Target, the molybdenum-pterin-binding protein MopB from Pseudomonadota: MKSKVQFRLRIYRDESIAIGPGKIALLEAIAETGSISGAGRQLGMSYRRAWMLIDEMNRALASPAVNTATGGSHGGGTALTPVGEQLIKHYRAIESAARVAAAADISALTRLLAS

Starting antibody Fv, with VH and VL each numbered sequentially: VH: DVQLQESGPSLVKPSQTLSLTCSVTGDPIKAGALSWIRKFPGNRLEYMGFVNDDGDKLYNPSLKSRISITRDTSKNQYYLDLNSVTTEDTATYYCANKRLKYWGQGTLVTVSA VL: DIVLTQSPATLSVTPGNSVSLSCRASQSVLFLLHWYQQKSHESPRLLIKYADQRMSGIPSRFSGSGSGTDFTLSINSVETEDFGMYFCQQGFQMPWTFGGGTKLEIK

Predicted starting complex, target first:
């Protein structure tokens, strides 16, 4: 594909990103793999970085998005909470809505690109 | 993309162990955790469990420790063992990724004397 | 285990007409309800995740709605390739469970 359009929504809490494309991608990878290390491998991210992003995200939320303790409320090991699933659902819904609403402007911009 | 394919015997005798293999091709690193699901005659689907690439497992309690799901990372293969089968275990068996987006074609296993 | 009850068991429809398929959960599963299609001799195909989010490549005539315990899959202007089995699945609590299915067949 010669042109690619990405929406990169960031929602800040104070001066740090509470919700953004990196953290959502990490949640999706955790949902896919069932582990922090597996998610890191899918994303090409170190275990330490993945853990830091999860810890940062959980601290920014009223309730945690990821259970990091064995035997959490939704099963053993690393698992998304309902909050984590809500984050994914709404973030991707916002992207979809924005793409639909901005289709004409996106087309106008992409027509300005060199061929 | 990820492709999944089940293989194993189509006929197993009661009291034996049902053993199936799921082979993952395409992008095996992107496969993530691997689930097994079965479909009984009469169209009832049952989630059996998963294993992830760290070896963590979760099994459906209804299988009462008869089930073992394992993996061989060097071969990109995942295995289902179901012990002490009865005719009630006759079903089409599928492997799928944990989010149940990518499915194998399914393999019918009949348990009969 | 969370029981998902699908109704009707069989739905006969003339192509071009619209239909709705019901899935009821024995307890709230929030929005963690997913819809699959299975045609004869094929594997299940994920149509809709999170109750209402259509998967890439799924025709816009498919839509989902509901939350909590009551969910609906709607198919506007059914086409001949839509005939087959439809299953709902809850992803809220392990073990994940499936509904008994609705067979969509030609009238």
């Amino acid at each position: 594909m010669k042109s690619k359009v990405q929406f990169r929504l960031r929602i800040y809490r104070d001066e740090s990103i509470a919700i953004g494309p990196g953290k959502i991608a990490l949640l999706e990878a955790i949902a896919e793999t069932g582990s922090i290390s597996g998610a890191g491998r899918q994303l090409g991210m170190s275990y330490r970085r993945a853990w830091m992003l999860i810890d940062e995200m959980n601290r920014a939320l009223a309730s945690p998005a990821v259970n990091t303790a064995t035997g959490g409320s939704h099963g053993g090991g690393t698992a998304l909470t309902p909050v984590g699933e809500q984050l994914i659902k709404h973030y991707r819904a916002i992207e979809s809505a924005a793409r639909v609403a901005a289709a004409a402007d996106i087309s106008a911009l992409t027509r300005l690109l060199a061929s | 993309d990820v492709q999944l394919q089940e293989s194993g015997p189509s006929l197993v005798k009661p009291s034996q162990t049902l053993s199936l293999t799921c082979s993952v091709t395409g992008d095996p690193i992107k496969a993530g955790a691997l689930s097994w699901i079965r479909k009984f005659p009469g169209n009832r689907l049952e989630y059996m469990g998963f294993v992830n690439d760290d070896g963590d497992k979760l099994y459906n309690p209804s299988l009462k420790s008869r089930i073992s799901i394992t993996r061989d990372t060097s071969k990109n293969q995942y295995y289902l063992d179901l012990n002490s089968v009865t005719t009630e275990d006759t079903a089409t068996y599928y492997c799928a990724n944990k989010r149940l987006k990518y499915w194998g074609q399914g393999t019918l296993v009949t348990v009969s004397a | 285990d969370i029981v998902l009850t699908q109704s009707p068991a069989t739905l006969s429809v003339t192509p071009g007409n619209s239909v709705s398929l019901s899935c009821r959960a024995s307890q709230s599963v929030l929005f963690l309800l997913h819809w699959y299609q299975q045609k004869s001799h094929e594997s299940p195909r994920l149509l809709i995740k999170y109750a209402d989010q259509r998967m890439s490549g799924i025709p816009s005539r498919f839509s989902g709605s509901g939350s909590g315990t009551d969910f609906t899959l709607s198919i506007n202007s059914v086409e001949t390739e839509d005939f087959g089995m439809y299953f709902c699945q809850q992803g809220f609590q392990m073990p994940w469970t499936f509904g008994g299915g609705t067979k969509l067949e030609i009238k």

Every structure and outcome here reflects how a computational model saw the interface, and none was measured in a laboratory.

## Round 1: VH G32K

The change VH G32K, in CDR-H1, sharply decreased predicted affinity relative to the starting design, which remained the reference. The glycine had only grazed target E32, T33 and Q42. With lysine there, the complex could not be modelled with confidence. A positive charge near target E32 might look attractive, but glycine needs little room and allows unusual backbone angles, and the loop may have depended on either property.

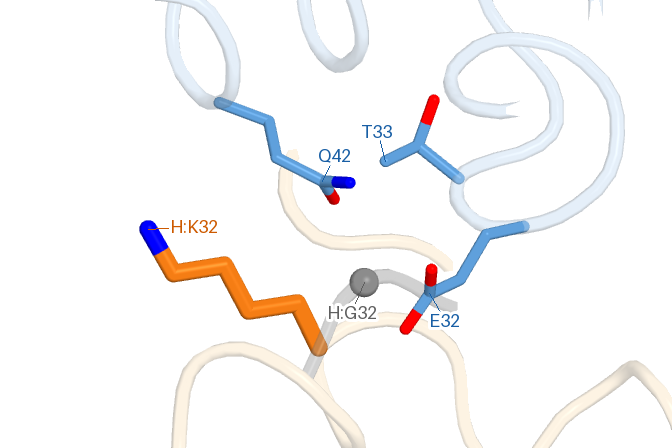
VH G32K beside target E32, T33 and Q42, with the old side chain in gray, the new one in orange and target residues in blue. Each close-up shows one of several predicted models, with close polar atoms joined by dashes; the discussion ignores those that don't recur across predictions.

## Round 2: VH D53A

Predicted affinity increased with VH D53A, in CDR-H2, and this design became the reference. The aspartate had formed a salt bridge with target R41. Alanine instead packed against target T33 and made a backbone-to-backbone hydrogen bond with it. Nearby, VH N52 gained packing on target G34 and VH D54 on target S35, while VH K98 lost its hydrogen bond to the backbone of target A31 and its packing on target E32.

The smaller, neutral residue probably let the loop settle closer to the target. An exposed salt bridge competes with water and can be worth less than a snug fit.

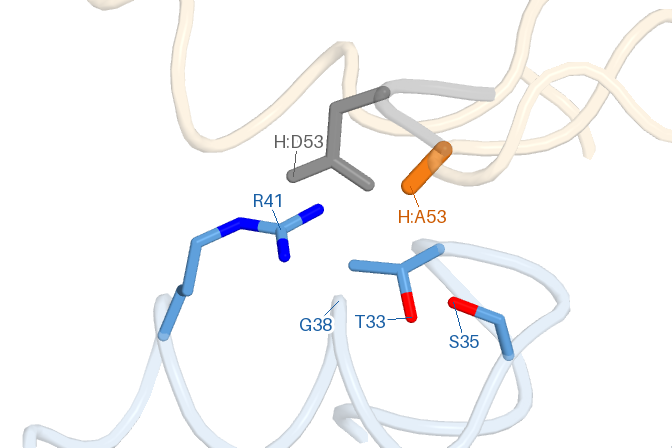
VH D53A with target T33, S35, G38 and R41.

## Round 3: VH G32K

Tried on the new reference, VH G32K again caused a large decrease in predicted affinity and was dropped. The glycine had lightly touched target E32 and T33, and the lysine variant once more had no reliable binding pose. The same result in both backgrounds suggested a problem local to CDR-H1.

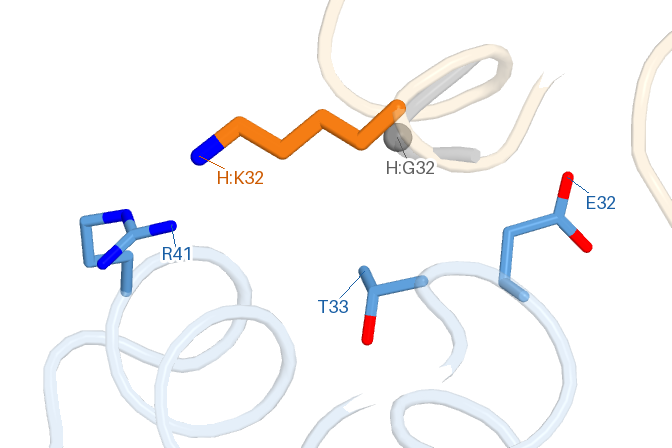
VH G32K laid onto the reference's pose, near target E32, T33 and R41.

## Round 4: VH Y59W

VH Y59W, in CDR-H2, decreased predicted affinity greatly and was not kept. Neither tyrosine nor tryptophan held a steady contact with the target, but their neighbours' contacts shifted. VH A53 lost both its hydrogen bond and its packing with target T33, and VH N52 stopped packing on target G34. In exchange, VH N52 hydrogen-bonded to the backbone of target T33 and VH D56 packed on target G77. The larger ring may have displaced the loop, undoing much of the fit gained in round 2.

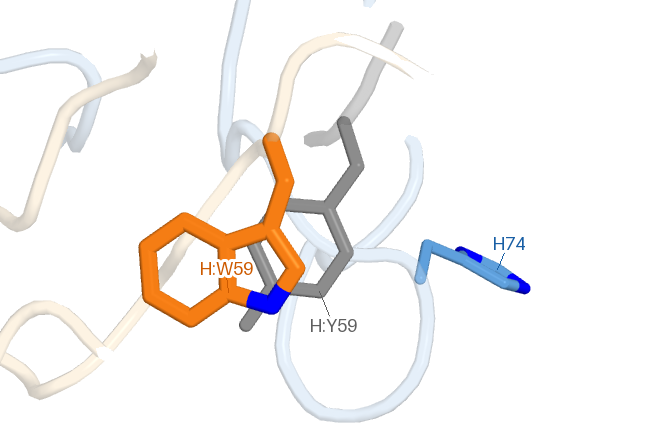
VH Y59W with target H74.

## Round 5: VH A33G

A steep decrease in predicted affinity followed VH A33G, in CDR-H1, so the alanine stayed. It had packed on target T33 and shared a backbone hydrogen bond with target E32, whereas the glycine variant could not be placed confidently on the target. Removing the methyl group took away packing surface and probably made the loop more flexible too.

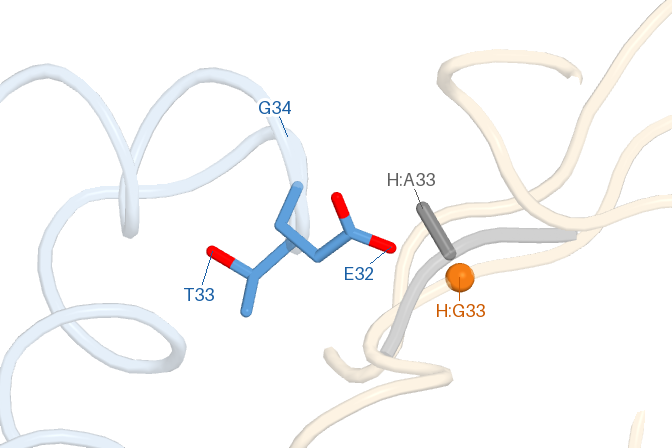
VH A33G superimposed on the reference's pose, with target E32, T33 and G34.

## Round 6: VH A31Q

VH A31Q, also in CDR-H1, left predicted affinity about the same, and the reference stood. Alanine had made no lasting contact, and glutamine only brushed target T33 and Q42. Elsewhere, VH K98 regained packing on target E32, but VH I29 lost its backbone hydrogen bond and packing with target Q42, and VH A53 lost its packing on target T33. These shifts apparently added up to little.

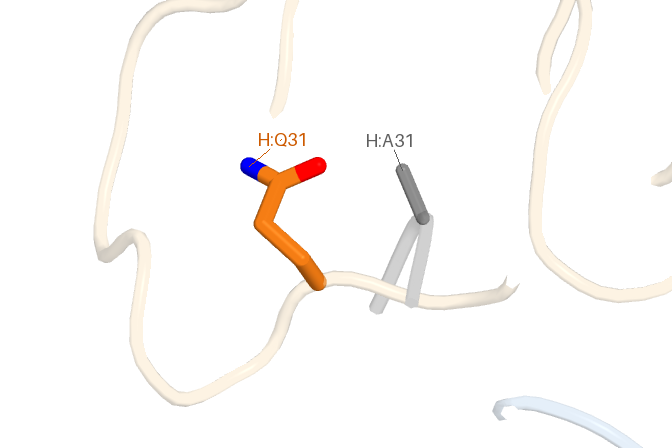
VH A31Q, with no target residue close enough to be drawn.

## Round 7: VH N97D

With VH N97D, in CDR-H3, predicted affinity decreased sharply, and the change was discarded. The asparagine had hydrogen-bonded to target E32, while the variant gave no trustworthy pose. Aspartate is almost the same shape, but it replaces an amide that donates hydrogen bonds with a negative carboxylate. Next to a glutamate, that likely turned an attraction into a repulsion.

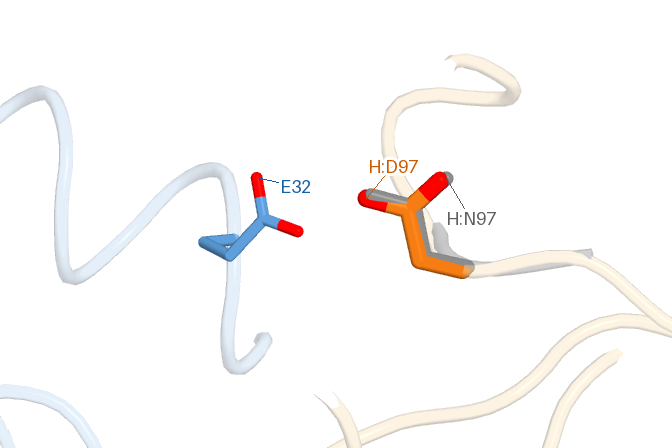
VH N97D laid onto the reference's pose, beside target E32.

## Round 8: VH K98L

VH K98L, in CDR-H3, increased predicted affinity and joined VH D53A in the reference. The lysine had been making only glancing contact with target A31, E32 and G34. Leucine touched the same residues and target T33, also lightly. The backbone of VH A53 gained a hydrogen bond to target R41, while hydrogen bonds were lost between the VH I29 backbone and target Q42, and from VH A33 and VH N97 to target E32.

These contacts did not clearly explain the gain. One possibility is that leucine was easier to shield from water than a charged lysine with no salt bridge to the target.

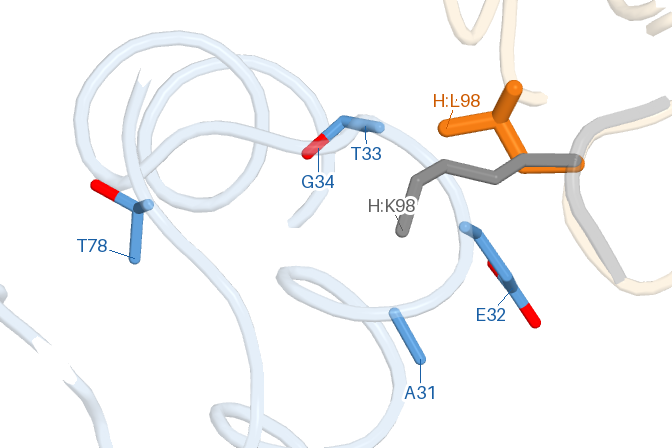
VH K98L with target A31, E32, T33, G34 and T78.

## Round 9: VH L98V

At the same position, VH L98V produced a large decrease in predicted affinity, and leucine was retained. Valine packed on target E32 in place of leucine's light contacts along target A31 to G34, and VH D54 lost its packing on target S35. Being hydrophobic was evidently not enough. Valine is shorter and branches next to the backbone, so it may have filled the space differently or strained the loop.

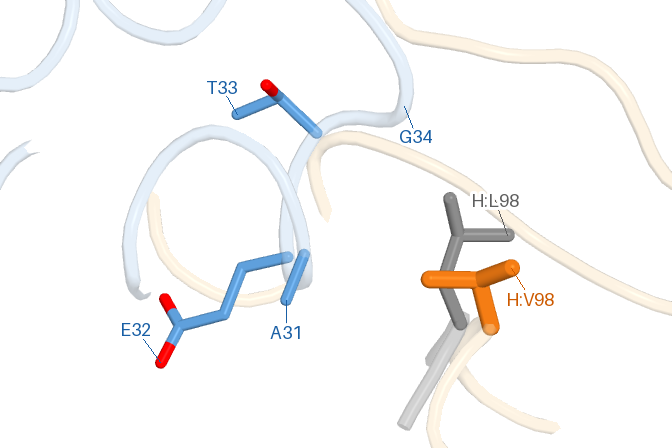
VH L98V with target A31, E32, T33 and G34.

## Round 10: VH L58Q

Predicted affinity hardly moved with VH L58Q, in CDR-H2, and the change was not carried forward. Leucine had packed on target G75, whereas glutamine skimmed target G72 and S73. The position seemed to accept a polar side chain of roughly similar size.

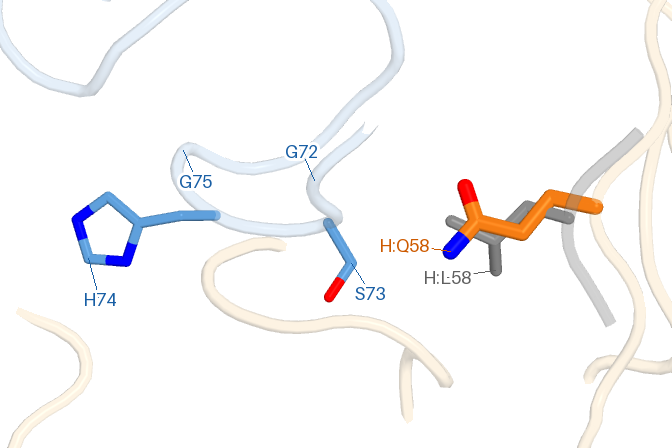
VH L58Q alongside target G72, S73, H74 and G75.

## Round 11: VL L32F

VL L32F, in CDR-L1, strongly decreased predicted affinity and was set aside. Leucine had packed on target E85, and phenylalanine reached both target P82 and E85. However, VL L30 lost its packing on target P82, VL F31 on target E85 and VH R99 on target E32. The bulkier ring appeared to win its contact by crowding out its neighbours, which shows why a change has to be judged across the whole interface.

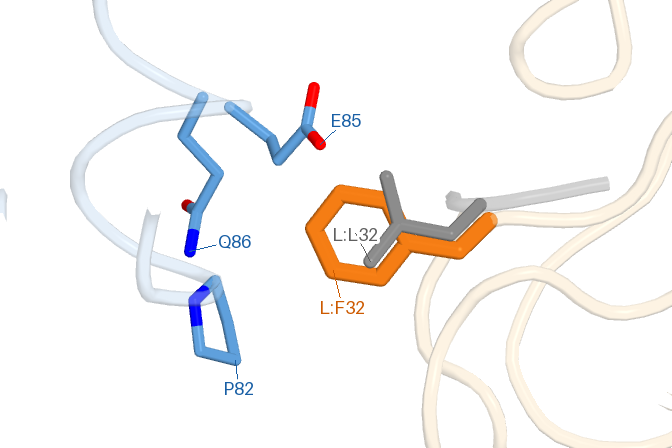
VL L32F with target P82, E85 and Q86.

## Round 12: VL L32P

Predicted affinity also decreased steeply with VL L32P, leaving the reference as it was. Proline lost leucine's packing on target E85 and made no stable contact of its own. Its ring restricts the backbone and removes the amide hydrogen, so it may also have distorted CDR-L1. Together with round 11, this pointed to a site suited to leucine's size and shape.

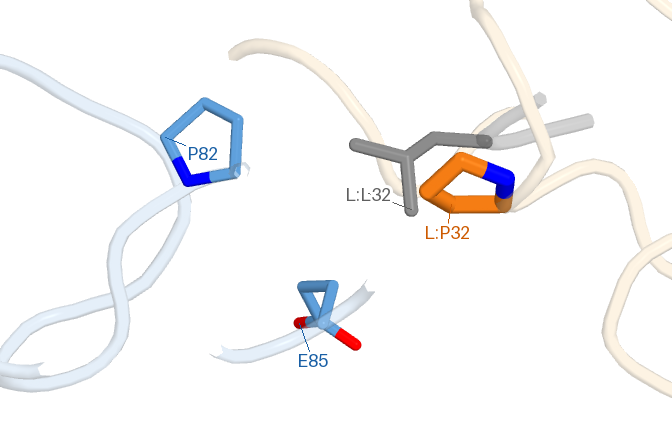
VL L32P with target P82 and E85.

## Round 13: VH A31P

VH A31P left predicted affinity essentially unchanged and was not adopted. In this reference, the alanine lay in faint contact with target E32, T33 and Q42, and proline packed on target T33. Since both glutamine and proline had been tolerated, this position looked much more forgiving than VH G32 and VH A33 just after it.

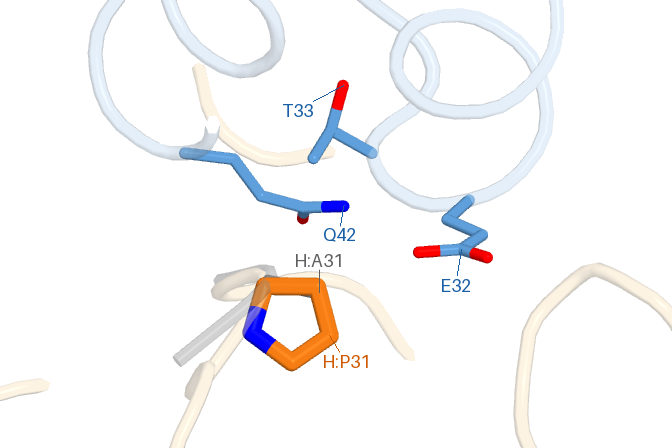
VH A31P near target E32, T33 and Q42.

## Round 14: VH I29K

There was no appreciable shift in predicted affinity with VH I29K, in CDR-H1, so isoleucine stayed. Lysine preserved the packing on target Q42 and added a salt bridge with target E32. The cost of ordering a flexible side chain and stripping water from both charges may have cancelled the attraction.

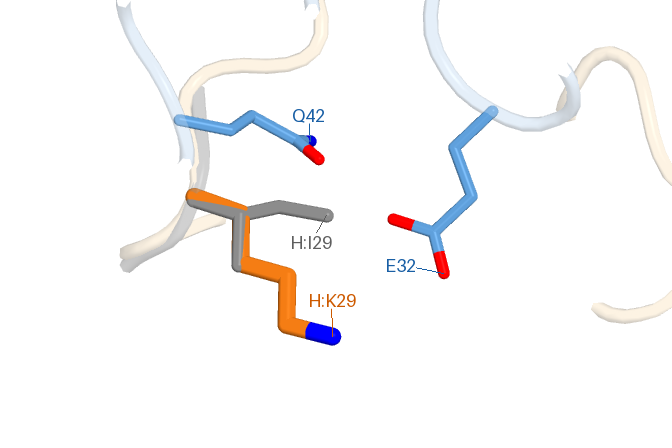
VH I29K with target E32 and Q42.

## Round 15: VH F50L

After VH F50L, in CDR-H2, predicted affinity stayed about level, and the reference was kept. Phenylalanine had just reached target G75, and leucine made similarly slight contact with target G76 and G77. The aromatic ring seemed to offer this glycine-rich target loop little that leucine could not.

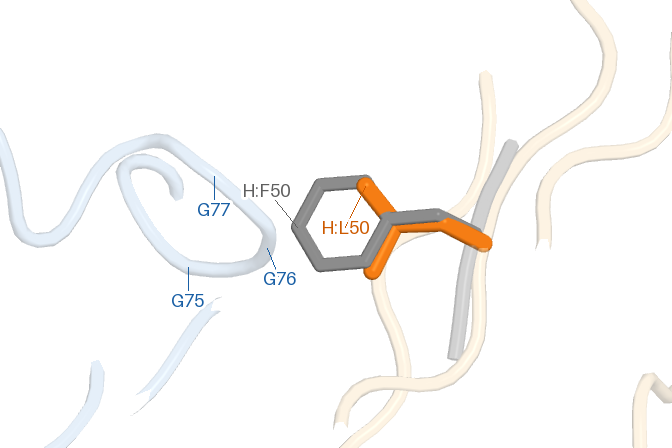
VH F50L beside target G75, G76 and G77.

## Round 16: VH L58G

VH L58G decreased predicted affinity and was rejected. Leucine's packing on target G75 disappeared, and glycine made no persistent contact in its place. Given that glutamine had been tolerated in round 10, the position probably needed some side-chain bulk, whether to reach the target or to steady CDR-H2.

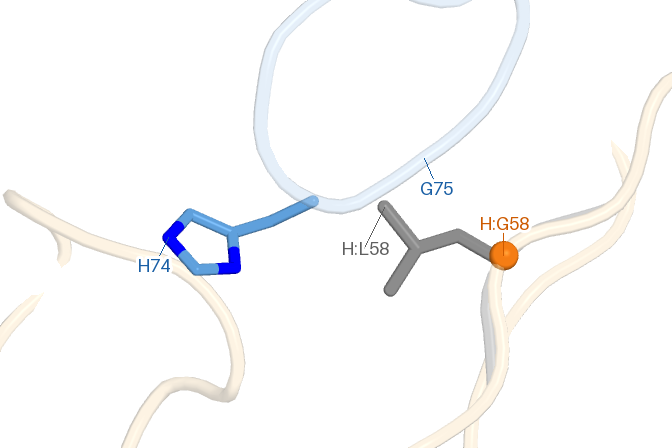
VH L58G with target H74 and G75.

## Round 17: VL Y50H

A decrease in predicted affinity came with VL Y50H, in CDR-L2, so tyrosine remained. Histidine kept the hydrogen bond to target E85 and the backbone hydrogen bond to target K89, but lost tyrosine's packing against both. Glutamate and lysine carry nonpolar carbon chains behind their charged tips, and the larger ring's contact with these probably mattered alongside its hydrogen bonds.

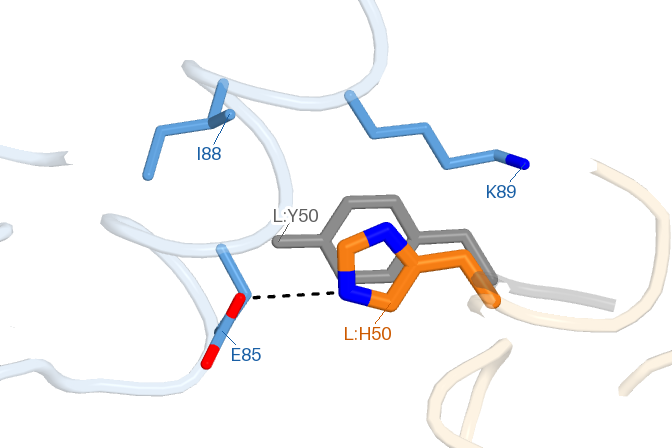
VL Y50H with target E85, I88 and K89.

## Round 18: VH D56E

VH D56E, in CDR-H2, made little difference to predicted affinity and was not retained. Aspartate had grazed target G77, and the longer glutamate grazed target G76 and G77. The charge was the same, and the extra reach found no firm partner.

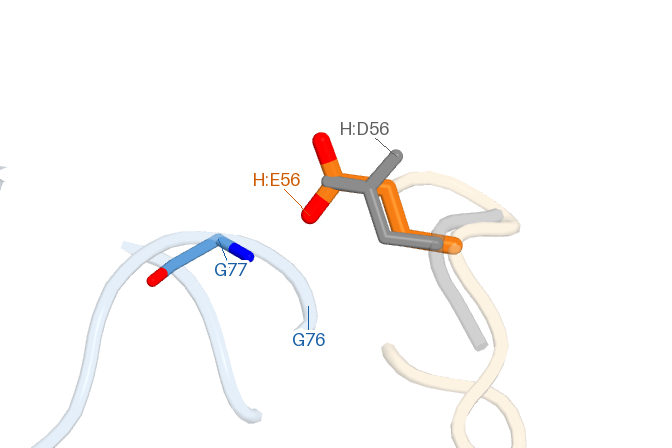
VH D56E near target G76 and G77.

## The final design

The best design overall was the reference from round 8, carrying VH D53A and VH K98L. Its predicted affinity was greatly increased over the start, and its interface was modelled with confidence.

Final sequence: VH: DVQLQESGPSLVKPSQTLSLTCSVTGDPIKAGALSWIRKFPGNRLEYMGFVNADGDKLYNPSLKSRISITRDTSKNQYYLDLNSVTTEDTATYYCANLRLKYWGQGTLVTVSA VL: DIVLTQSPATLSVTPGNSVSLSCRASQSVLFLLHWYQQKSHESPRLLIKYADQRMSGIPSRFSGSGSGTDFTLSINSVETEDFGMYFCQQGFQMPWTFGGGTKLEIK

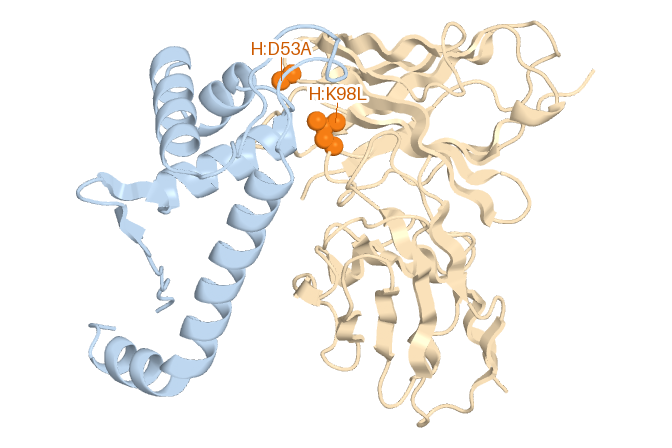
The whole final complex, with the target in pale blue, the binder in pale orange and the side chains that differ from the start as orange spheres.

## What the predictions favored

The modelled binder held two main patches of MopB. On the patch spanning target A31 to Q42, the predictions favored a close fit by small residues: glycine over lysine at VH 32, and alanines at VH 33 and VH 53 against target T33. Short polar side chains supplied hydrogen bonds, VH N52 to the backbone of target G34 and VH D54 to target S35 and S37, although neither was varied. In CDR-H3, leucine was preferred to lysine or valine at VH 98, and neutral asparagine to aspartate at VH 97.

On the helix spanning target P82 to K89, the predictions favored leucine at VL 32 and a tyrosine at VL 50 that both packed and hydrogen-bonded. VL L30, F31, Q53 and F92 added packing, while salt bridges joined VH R99 to target E85 and VL D52 to target K89. The importance of these supporting residues went untested.

VH 29, 31, 50 and 56 tolerated the changes tried without benefit, as did VH 58 when it kept a sizeable side chain. The predictions argued against added bulk at VH 32, VH 59 or VL 32, glycine at VH 33 or VH 58, proline at VL 32, and an acid facing target E32. Overall, they favored side chains sized to let the loops sit closely on the target over the pursuit of extra salt bridges.